The target is tRNA (guanosine(46)-N7)-methyltransferase TrmB from Devosia.

Target sequence: MFPDAEQIIIEIGYGGGEHLALEAGRHPETGYIGCEVFTGGIGKMVQTIAAEGLSNIRLFTDDALKLLMELPDASVDEVYLLYPDPWPKTRHHKRRFVSPTTLGELARVIRPGGVFHFASDIEDYANWTLAHVVRAPEFRFAPEKPGGWHEPYPGWEATRYEQKARREGRLISFYFSFTRV

Starting minibinder sequence: QERYISVLKFLEAFEEAEEESDEEDEDEALERFVRELRRRYLDEEEEEGRDKRISLSEFFRLRRRFRRR

Predicted starting complex, target first:
Amino acid sequence: MFPDAEQIIIEIGYGGGEHLALEAGRHPETGYIGCEVFTGGIGKMVQTIAAEGLSNIRLFTDDALKLLMELPDASVDEVYLLYPDPWPKTRHHKRRFVSPTTLGELARVIRPGGVFHFASDIEDYANWTLAHVVRAPEFRFAPEKPGGWHEPYPGWEATRYEQKARREGRLISFYFSFTRV
Amino acid sequence: QERYISVLKFLEAFEEAEEESDEEDEDEALERFVRELRRRYLDEEEEEGRDKRISLSEFFRLRRRFRRR
């Protein structure tokens, strides 16, 4: 709940919180909801929030679908799903976050004109995400522009690991933005 | 640097997504898009197992073409 925020953004799977903390510090007028189940990451995020005095972050420590189900219709401007667990074995694909159910909740929660962002370095998950989103009439691919799907989003601050891996040619990522229509 | 995806793998994921869906209505534009992907990239006269790749630019351009109709 952010009564004075200009916009609300969700980051699903914030890991150790480096990206979330950086964004929240740069945009004090934005409310952030961080969602993570990894205990080590949650602990680190809490320490960073306290150490840096961040007041615009709320944390949810359970399954992101449960978070979405608790949110009002059209209450969120952007949702980021960054490097979700890929579950490469076919029998585990039902564990992938992107699904008809979660896309339905994303479509409900994200306001018209808002955006669902996805990043992965796993081609099969990128294919999976495209295959699911093409079936979701509430989403359109963001306007095509240089870097819109194969370069970081505008304003993205890559982690130190990502920056090093890219300079060394080891990390190739897919970046999608889907506009809620 | 342009990104590419496997058309065969995309279509396999598309079929898996269809099995998860309870929708009965067909999206005609979506069906035409998928049919065109098969026609362009999974030519039956080329041997099975051939896996052609599509650029993301072409993928999204093709999807937009059929969605407008």

All structures and binding effects described here are computed, and none has been measured.

## Trial 1: position 10

F to M at position 10 sends predicted affinity sharply down. In the starting design, F10 on the binder's first helix rests against target L130 and A131. With methionine there, the binder can no longer be placed reliably, so there are no new contacts to read. Methionine is hydrophobic but flexible, and may be a poor substitute for a broad, rigid ring. The starting sequence remains the working design.

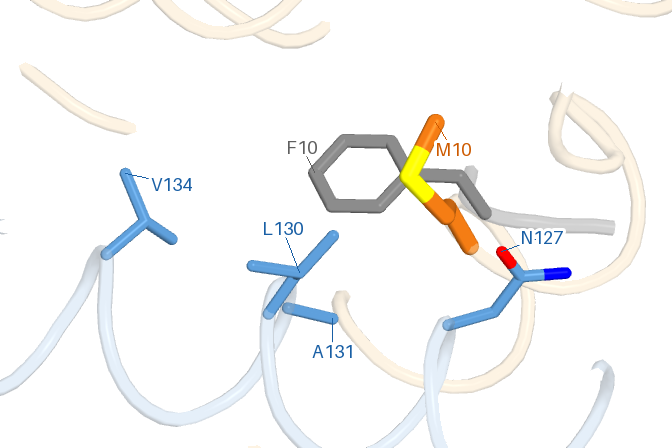
F to M at binder position 10, with the old side chain in gray, the new one in orange, and target N127, L130, A131 and V134 in blue. Here and below, any dashes link polar atoms that lie close in one sampled model; the description keeps to bonds found in a majority of the models.

## Trial 2: position 3

It would seem that R to N at position 3 leaves predicted affinity much lower. Binder R3, in the opening loop, lies along target H150, I172 and F174 and hydrogen-bonds to the backbone of target S173. Asparagine touches and hydrogen-bonds to H150 alone, probably because it lacks arginine's reach. A new hydrogen bond from binder S57 to target E144 does not make up the loss, and R3 stays.

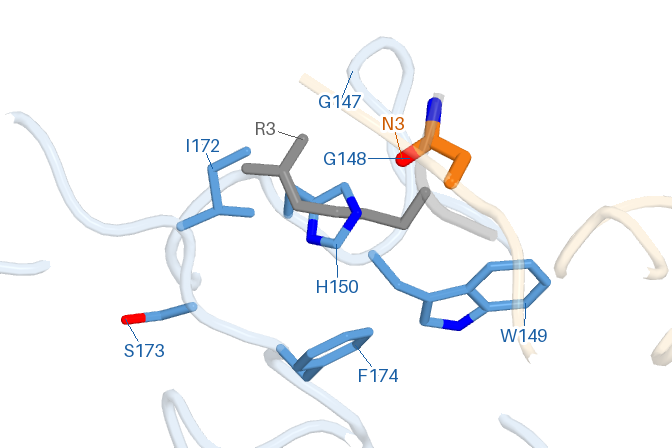
R to N at binder position 3, near target H150, I172, S173 and F174.

## Trial 3: position 44

As for E to T at position 44, modelled binding is essentially unaffected. Neither side chain makes a lasting contact with the target from this binder loop, which fits the result. The edit is not kept.

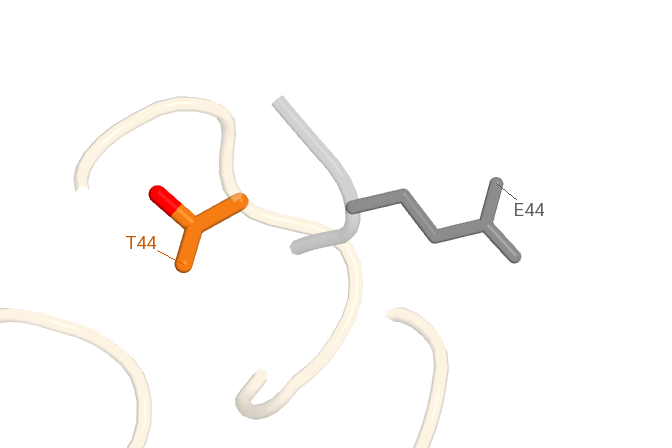
E to T at binder position 44, with the old binder laid onto the new pose and no target residue near enough to draw.

## Trial 4: positions 10 and 67

From what the model says, F to E at position 10 together with R to L at position 67 likely diminishes binding greatly. Beforehand, binder F10 meets target L130 and A131, while binder R67, on the third helix, lies against the similarly charged target R140. The variant has no dependable placement. Putting a carboxylate on a nonpolar patch is a plausible cause, though the trial cannot separate the edits. Both are dropped.

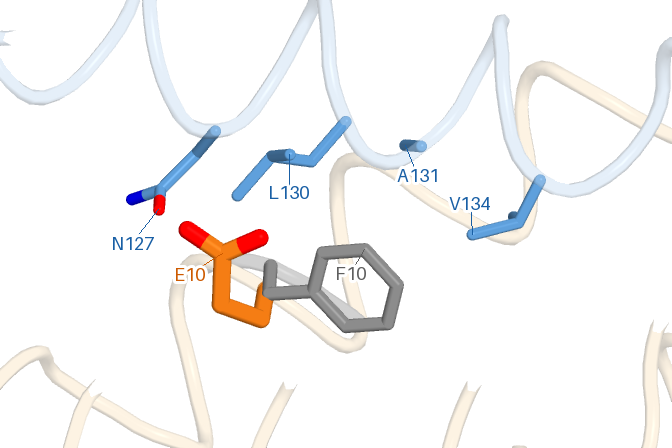
F to E at binder position 10, laid onto the earlier design's pose beside target N127, L130, A131 and V134.

## Trial 5: position 16

With E to T at position 16, predicted binding holds about steady. Binder E16, on the first helix, hydrogen-bonds to target H93 and sits against both it and target W128. The shorter threonine retains only W128, suggesting that the H93 interaction adds little. The working design keeps E16.

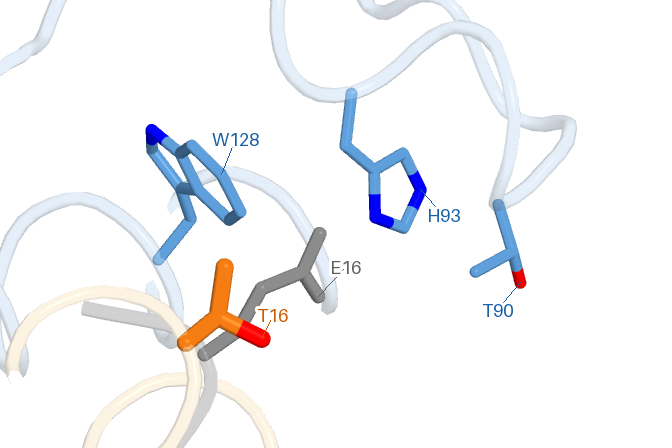
E to T at binder position 16, with target T90, H93 and W128.

## Trial 6: position 60

The variant with F to I at position 60 shows improved binding in the prediction. On the binder's third helix, F60 touches target L130, F141, W149 and F176. Isoleucine keeps just F141 and W149, but binder R64 gains hydrogen bonds to the backbone of target F141 and A142. The smaller hydrophobic side chain may let the helix settle more comfortably against this largely aromatic patch. I60 enters the working design.

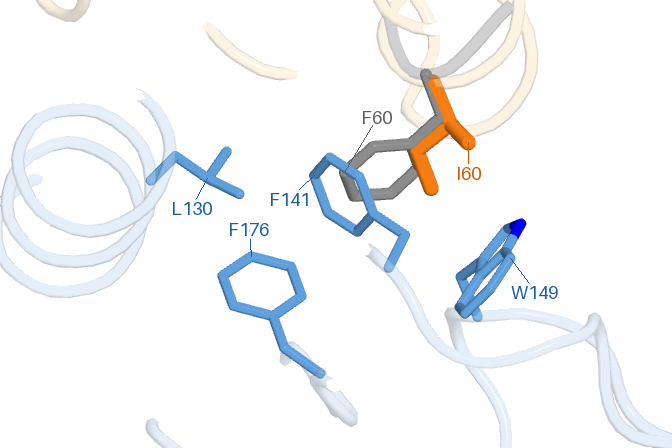
F to I at binder position 60, with target L130, F141, W149 and F176.

## Trial 7: position 10

F to R at position 10 registers a steep drop in computed affinity. Where binder F10 covers target L130 and A131, the arginine variant yields no trustworthy arrangement of the complex. A flexible side chain ending in a charge presumably suits this nonpolar surface poorly. The edit is discarded.

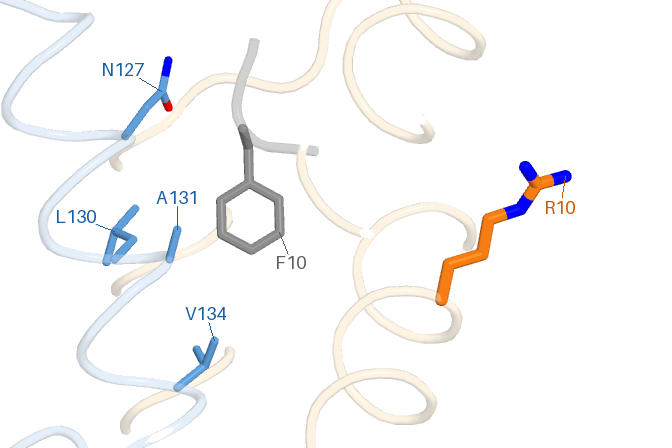
F to R at binder position 10, laid onto the earlier design's pose beside target N127, L130, A131 and V134.

## Trial 8: position 10

It would seem that F to I at position 10 leaves predicted affinity lower. Isoleucine touches target N127 instead of L130 and A131, and contacts change along the first helix. Binder A13 picks up target N127, and binder F14 and A17 pick up target A131. Meanwhile, binder F14 loses its packing and backbone hydrogen bond with target R135, and binder E16 stops resting on target H93.

Taken with the methionine result, this suggests that hydrophobicity alone is insufficient and that the ring's size and shape help seat the helix. F10 stays.

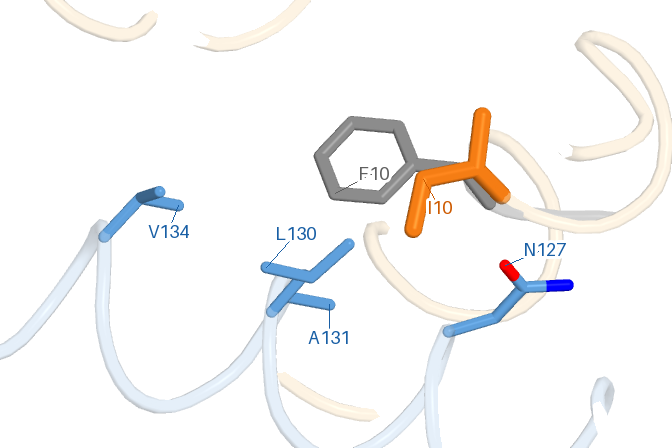
F to I at binder position 10, with target N127, L130, A131 and V134.

## Trial 9: position 16

In the case of E to K at position 16, computed binding is little changed. Like threonine, lysine keeps target W128 and gives up target H93. Target R135 also loses its backbone hydrogen bond with binder F14 and its salt bridge with binder E18. Since acidic, neutral and basic residues fare alike, charge at position 16 appears unimportant. The edit is not carried forward.

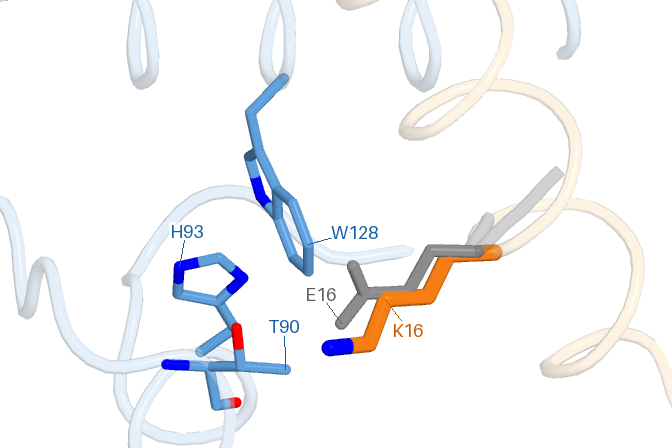
E to K at binder position 16, with target T90, H93 and W128.

## Trial 10: position 59

According to the model, F to G at position 59 likely weakens binding severely. In the working design, F59 on the third helix nestles against target L130, V134 and F141. The glycine variant cannot be positioned with any certainty. Glycine removes the whole side chain from this hydrophobic patch and also tends to destabilize helices, and either effect could contribute. F59 is retained.

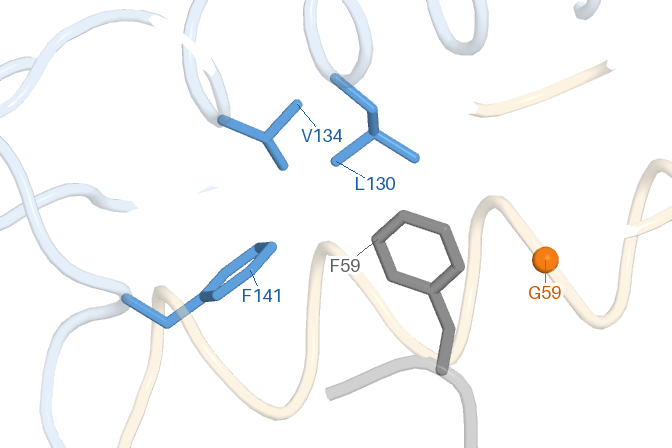
F to G at binder position 59, laid onto the earlier design's pose beside target L130, V134 and F141.

## Trial 11: position 59

With F to L at position 59, predicted binding weakens greatly. Again no reliable complex emerges to compare with the phenylalanine's hold on target L130, V134 and F141. Leucine is hydrophobic and favors helices, so backbone flexibility cannot explain both results at this position. A need for the ring's bulk and flat face would fit both. The working design is unchanged.

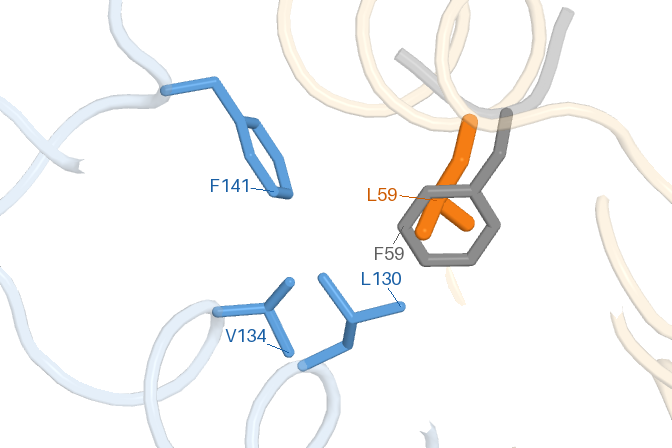
F to L at binder position 59, with target L130, V134 and F141.

## Trial 12: position 26

The variant with E to P at position 26 shows stronger modelled binding. Neither residue in this binder loop is in steady contact with the target, and the only change elsewhere is the loss of binder F14's backbone hydrogen bond to target R135. The contacts do not explain the gain. Proline might stiffen the loop between the first two helices, but that is conjecture. P26 joins I60 in the working design.

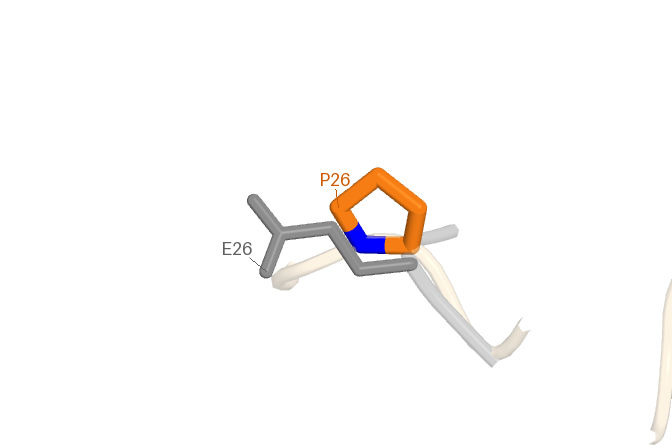
E to P at binder position 26, with no target residue near enough to draw.

## Trial 13: positions 20 and 63

E to M at position 20, combined with R to F at position 63, moves predicted affinity up. On the binder's first helix, E20 touches target P100 and hydrogen-bonds to target H132. Methionine gives up that bond and lies against target P100 and W128. On the third helix, binder R63's hydrogen bond to the backbone of target V134 gives way to a ring resting on target V134 and F141.

Elsewhere, binder A17 and L56 gain contact with target A131 and F174 respectively, while binder R67 leaves target R140. Both edits trade a hydrogen bond for nonpolar packing, which plausibly suits these surfaces, but neither can be credited alone. Both enter the working design.

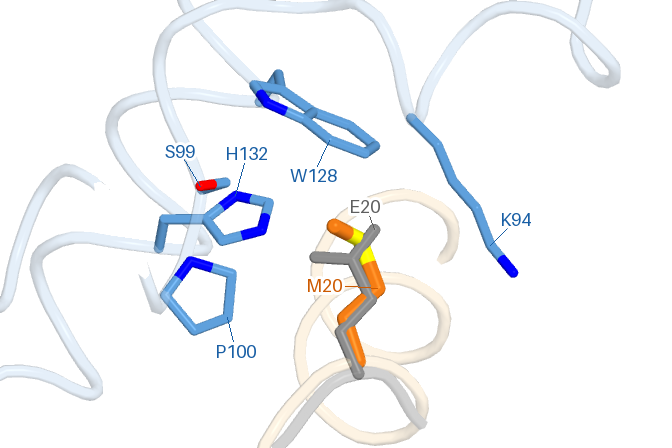
E to M at binder position 20, with target K94, S99, P100, W128 and H132.

## Trial 14: position 18

It would seem that E to H at position 18 leaves expected affinity about where it was. Binder E18, on the first helix, leans on target R135, and histidine keeps that contact while adding a hydrogen bond. Binder E16 gains packing with target H93, and binder A17 loses it with target A131. These exchanges bring no clear net benefit, so E18 stays.

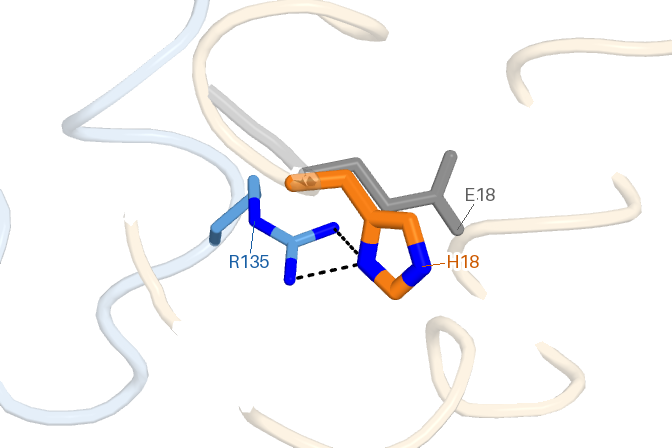
E to H at binder position 18, beside target R135.

## Trial 15: position 30

As for L to V at position 30, predicted binding is largely unaffected. From the binder's second helix, L30 reaches target V134 and R135, whereas the shorter valine only grazes V134. Leucine's extra reach therefore seems to contribute little. The edit is not kept.

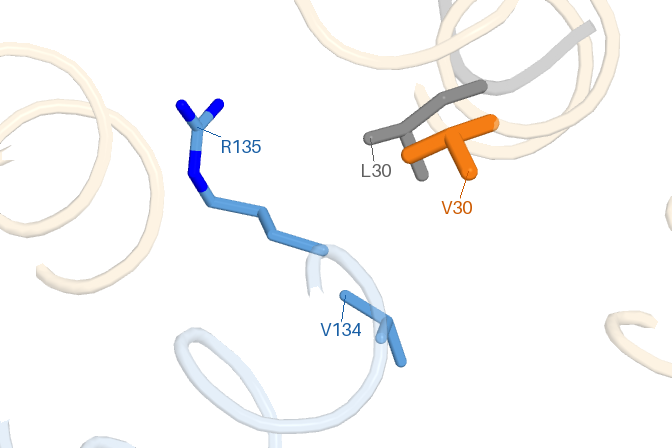
L to V at binder position 30, with target V134 and R135.

## Trial 16: positions 9 and 27

From what the model says, K to G at position 9 with D to S at position 27 likely has little effect on binding. Binder K9, on the first helix, brushes target D124 and N127, and glycine brushes only N127. Binder loop position 27 has no lasting target contact with either residue. The variant also loses binder I5's packing on target N127 and binder S21's hydrogen bond to target R135, at no evident cost. Neither edit is adopted.

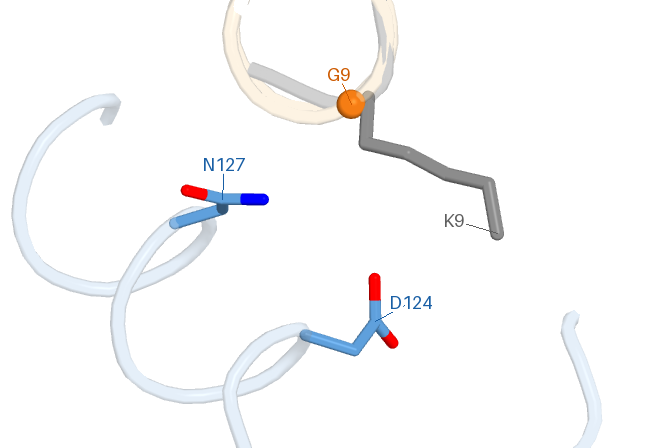
K to G at binder position 9, with target D124 and N127.

## Trial 17: position 42

With L to D at position 42, modelled binding weakens drastically. Binder L42 sits in a loop and makes no persistent contact with the target, yet the aspartate variant has no convincing placement. Interface contacts cannot account for this. Leucine may support the binder's own fold in a way that a short, charged side chain cannot. L42 stays.

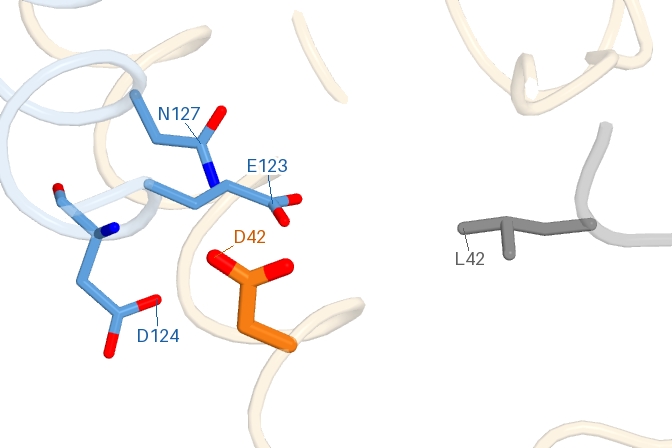
L to D at binder position 42, laid onto the earlier design's pose, with target E123, D124 and N127.

## Trial 18: positions 64 and 68

The variant with R to E at position 64 and R to D at position 68 shows roughly unchanged binding in the prediction. On the third helix, binder R64 hydrogen-bonds to the backbone of target F141, while glutamate merely skims target R140 and F141. In the binder's closing loop, R68 has no steady partner on the target, but aspartate forms a salt bridge with R140. Binder R67 also gains a hydrogen bond to the backbone of target F139. Gains and losses may cancel, and neither edit is kept.

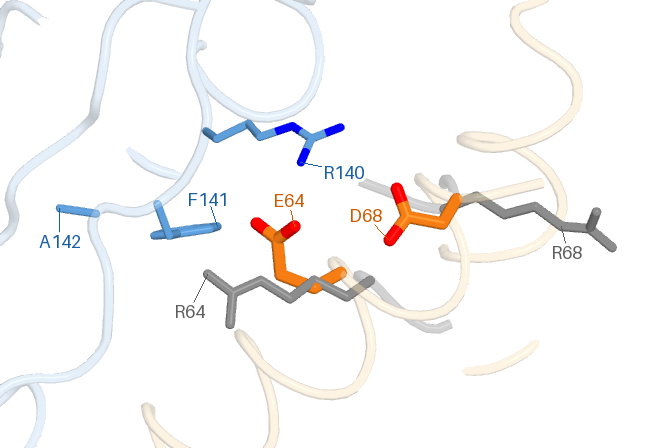
R to E at binder position 64 and R to D at position 68, with target R140, F141 and A142.

## The final design

The best design carries F to I at position 60, E to P at position 26, E to M at position 20 and R to F at position 63. Its predicted binding is far better than that of the start, and its interface is modelled with confidence.

Final sequence: QERYISVLKFLEAFEEAEEMSDEEDPDEALERFVRELRRRYLDEEEEEGRDKRISLSEFIRLFRRFRRR

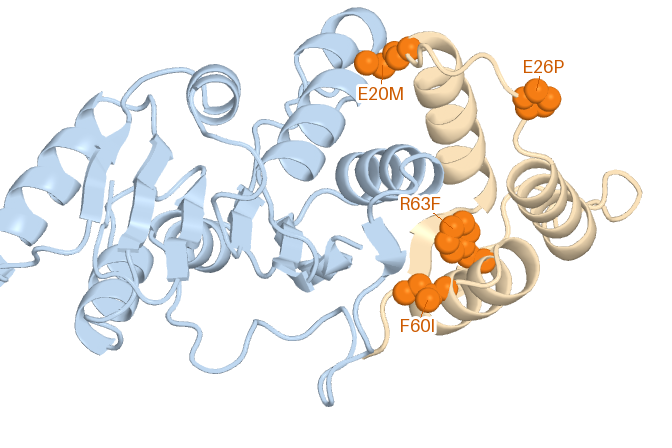
The whole final complex, with the target in pale blue, the binder in pale orange, and side chains that differ from the start as orange spheres.

## What the predictions favor

The predictions favor a binder that covers the target's nonpolar surface around L130, A131, V134 and F141. Binder F10 and F59 appear to carry this interface, and phenylalanine outperforms every replacement tried at either position, including hydrophobic ones. Binder position 3 favors a long arginine that reaches target H150, I172, S173 and F174.

Around these anchors, binder position 60 does better with isoleucine than phenylalanine against target F141 and W149. Binder M20 and F63 are favored as a pair, extending nonpolar packing over target P100 and W128 on one side and V134 and F141 on the other. Binder F14 and L56 add hydrophobic contact, and binder R53 forms a salt bridge with target E123, though none of these is tested by an edit. Without any steady target contact, proline is preferred at binder position 26 and leucine at 42.

The edits tried at binder positions 16, 18, 30 and 44, and in pairs at 9 and 27 and at 64 and 68, make little predicted difference, even when they add a hydrogen bond or salt bridge. The predictions argue against removing the rings at binder positions 10 and 59, placing a charge at 10, shortening R3 to asparagine, or putting aspartate at 42.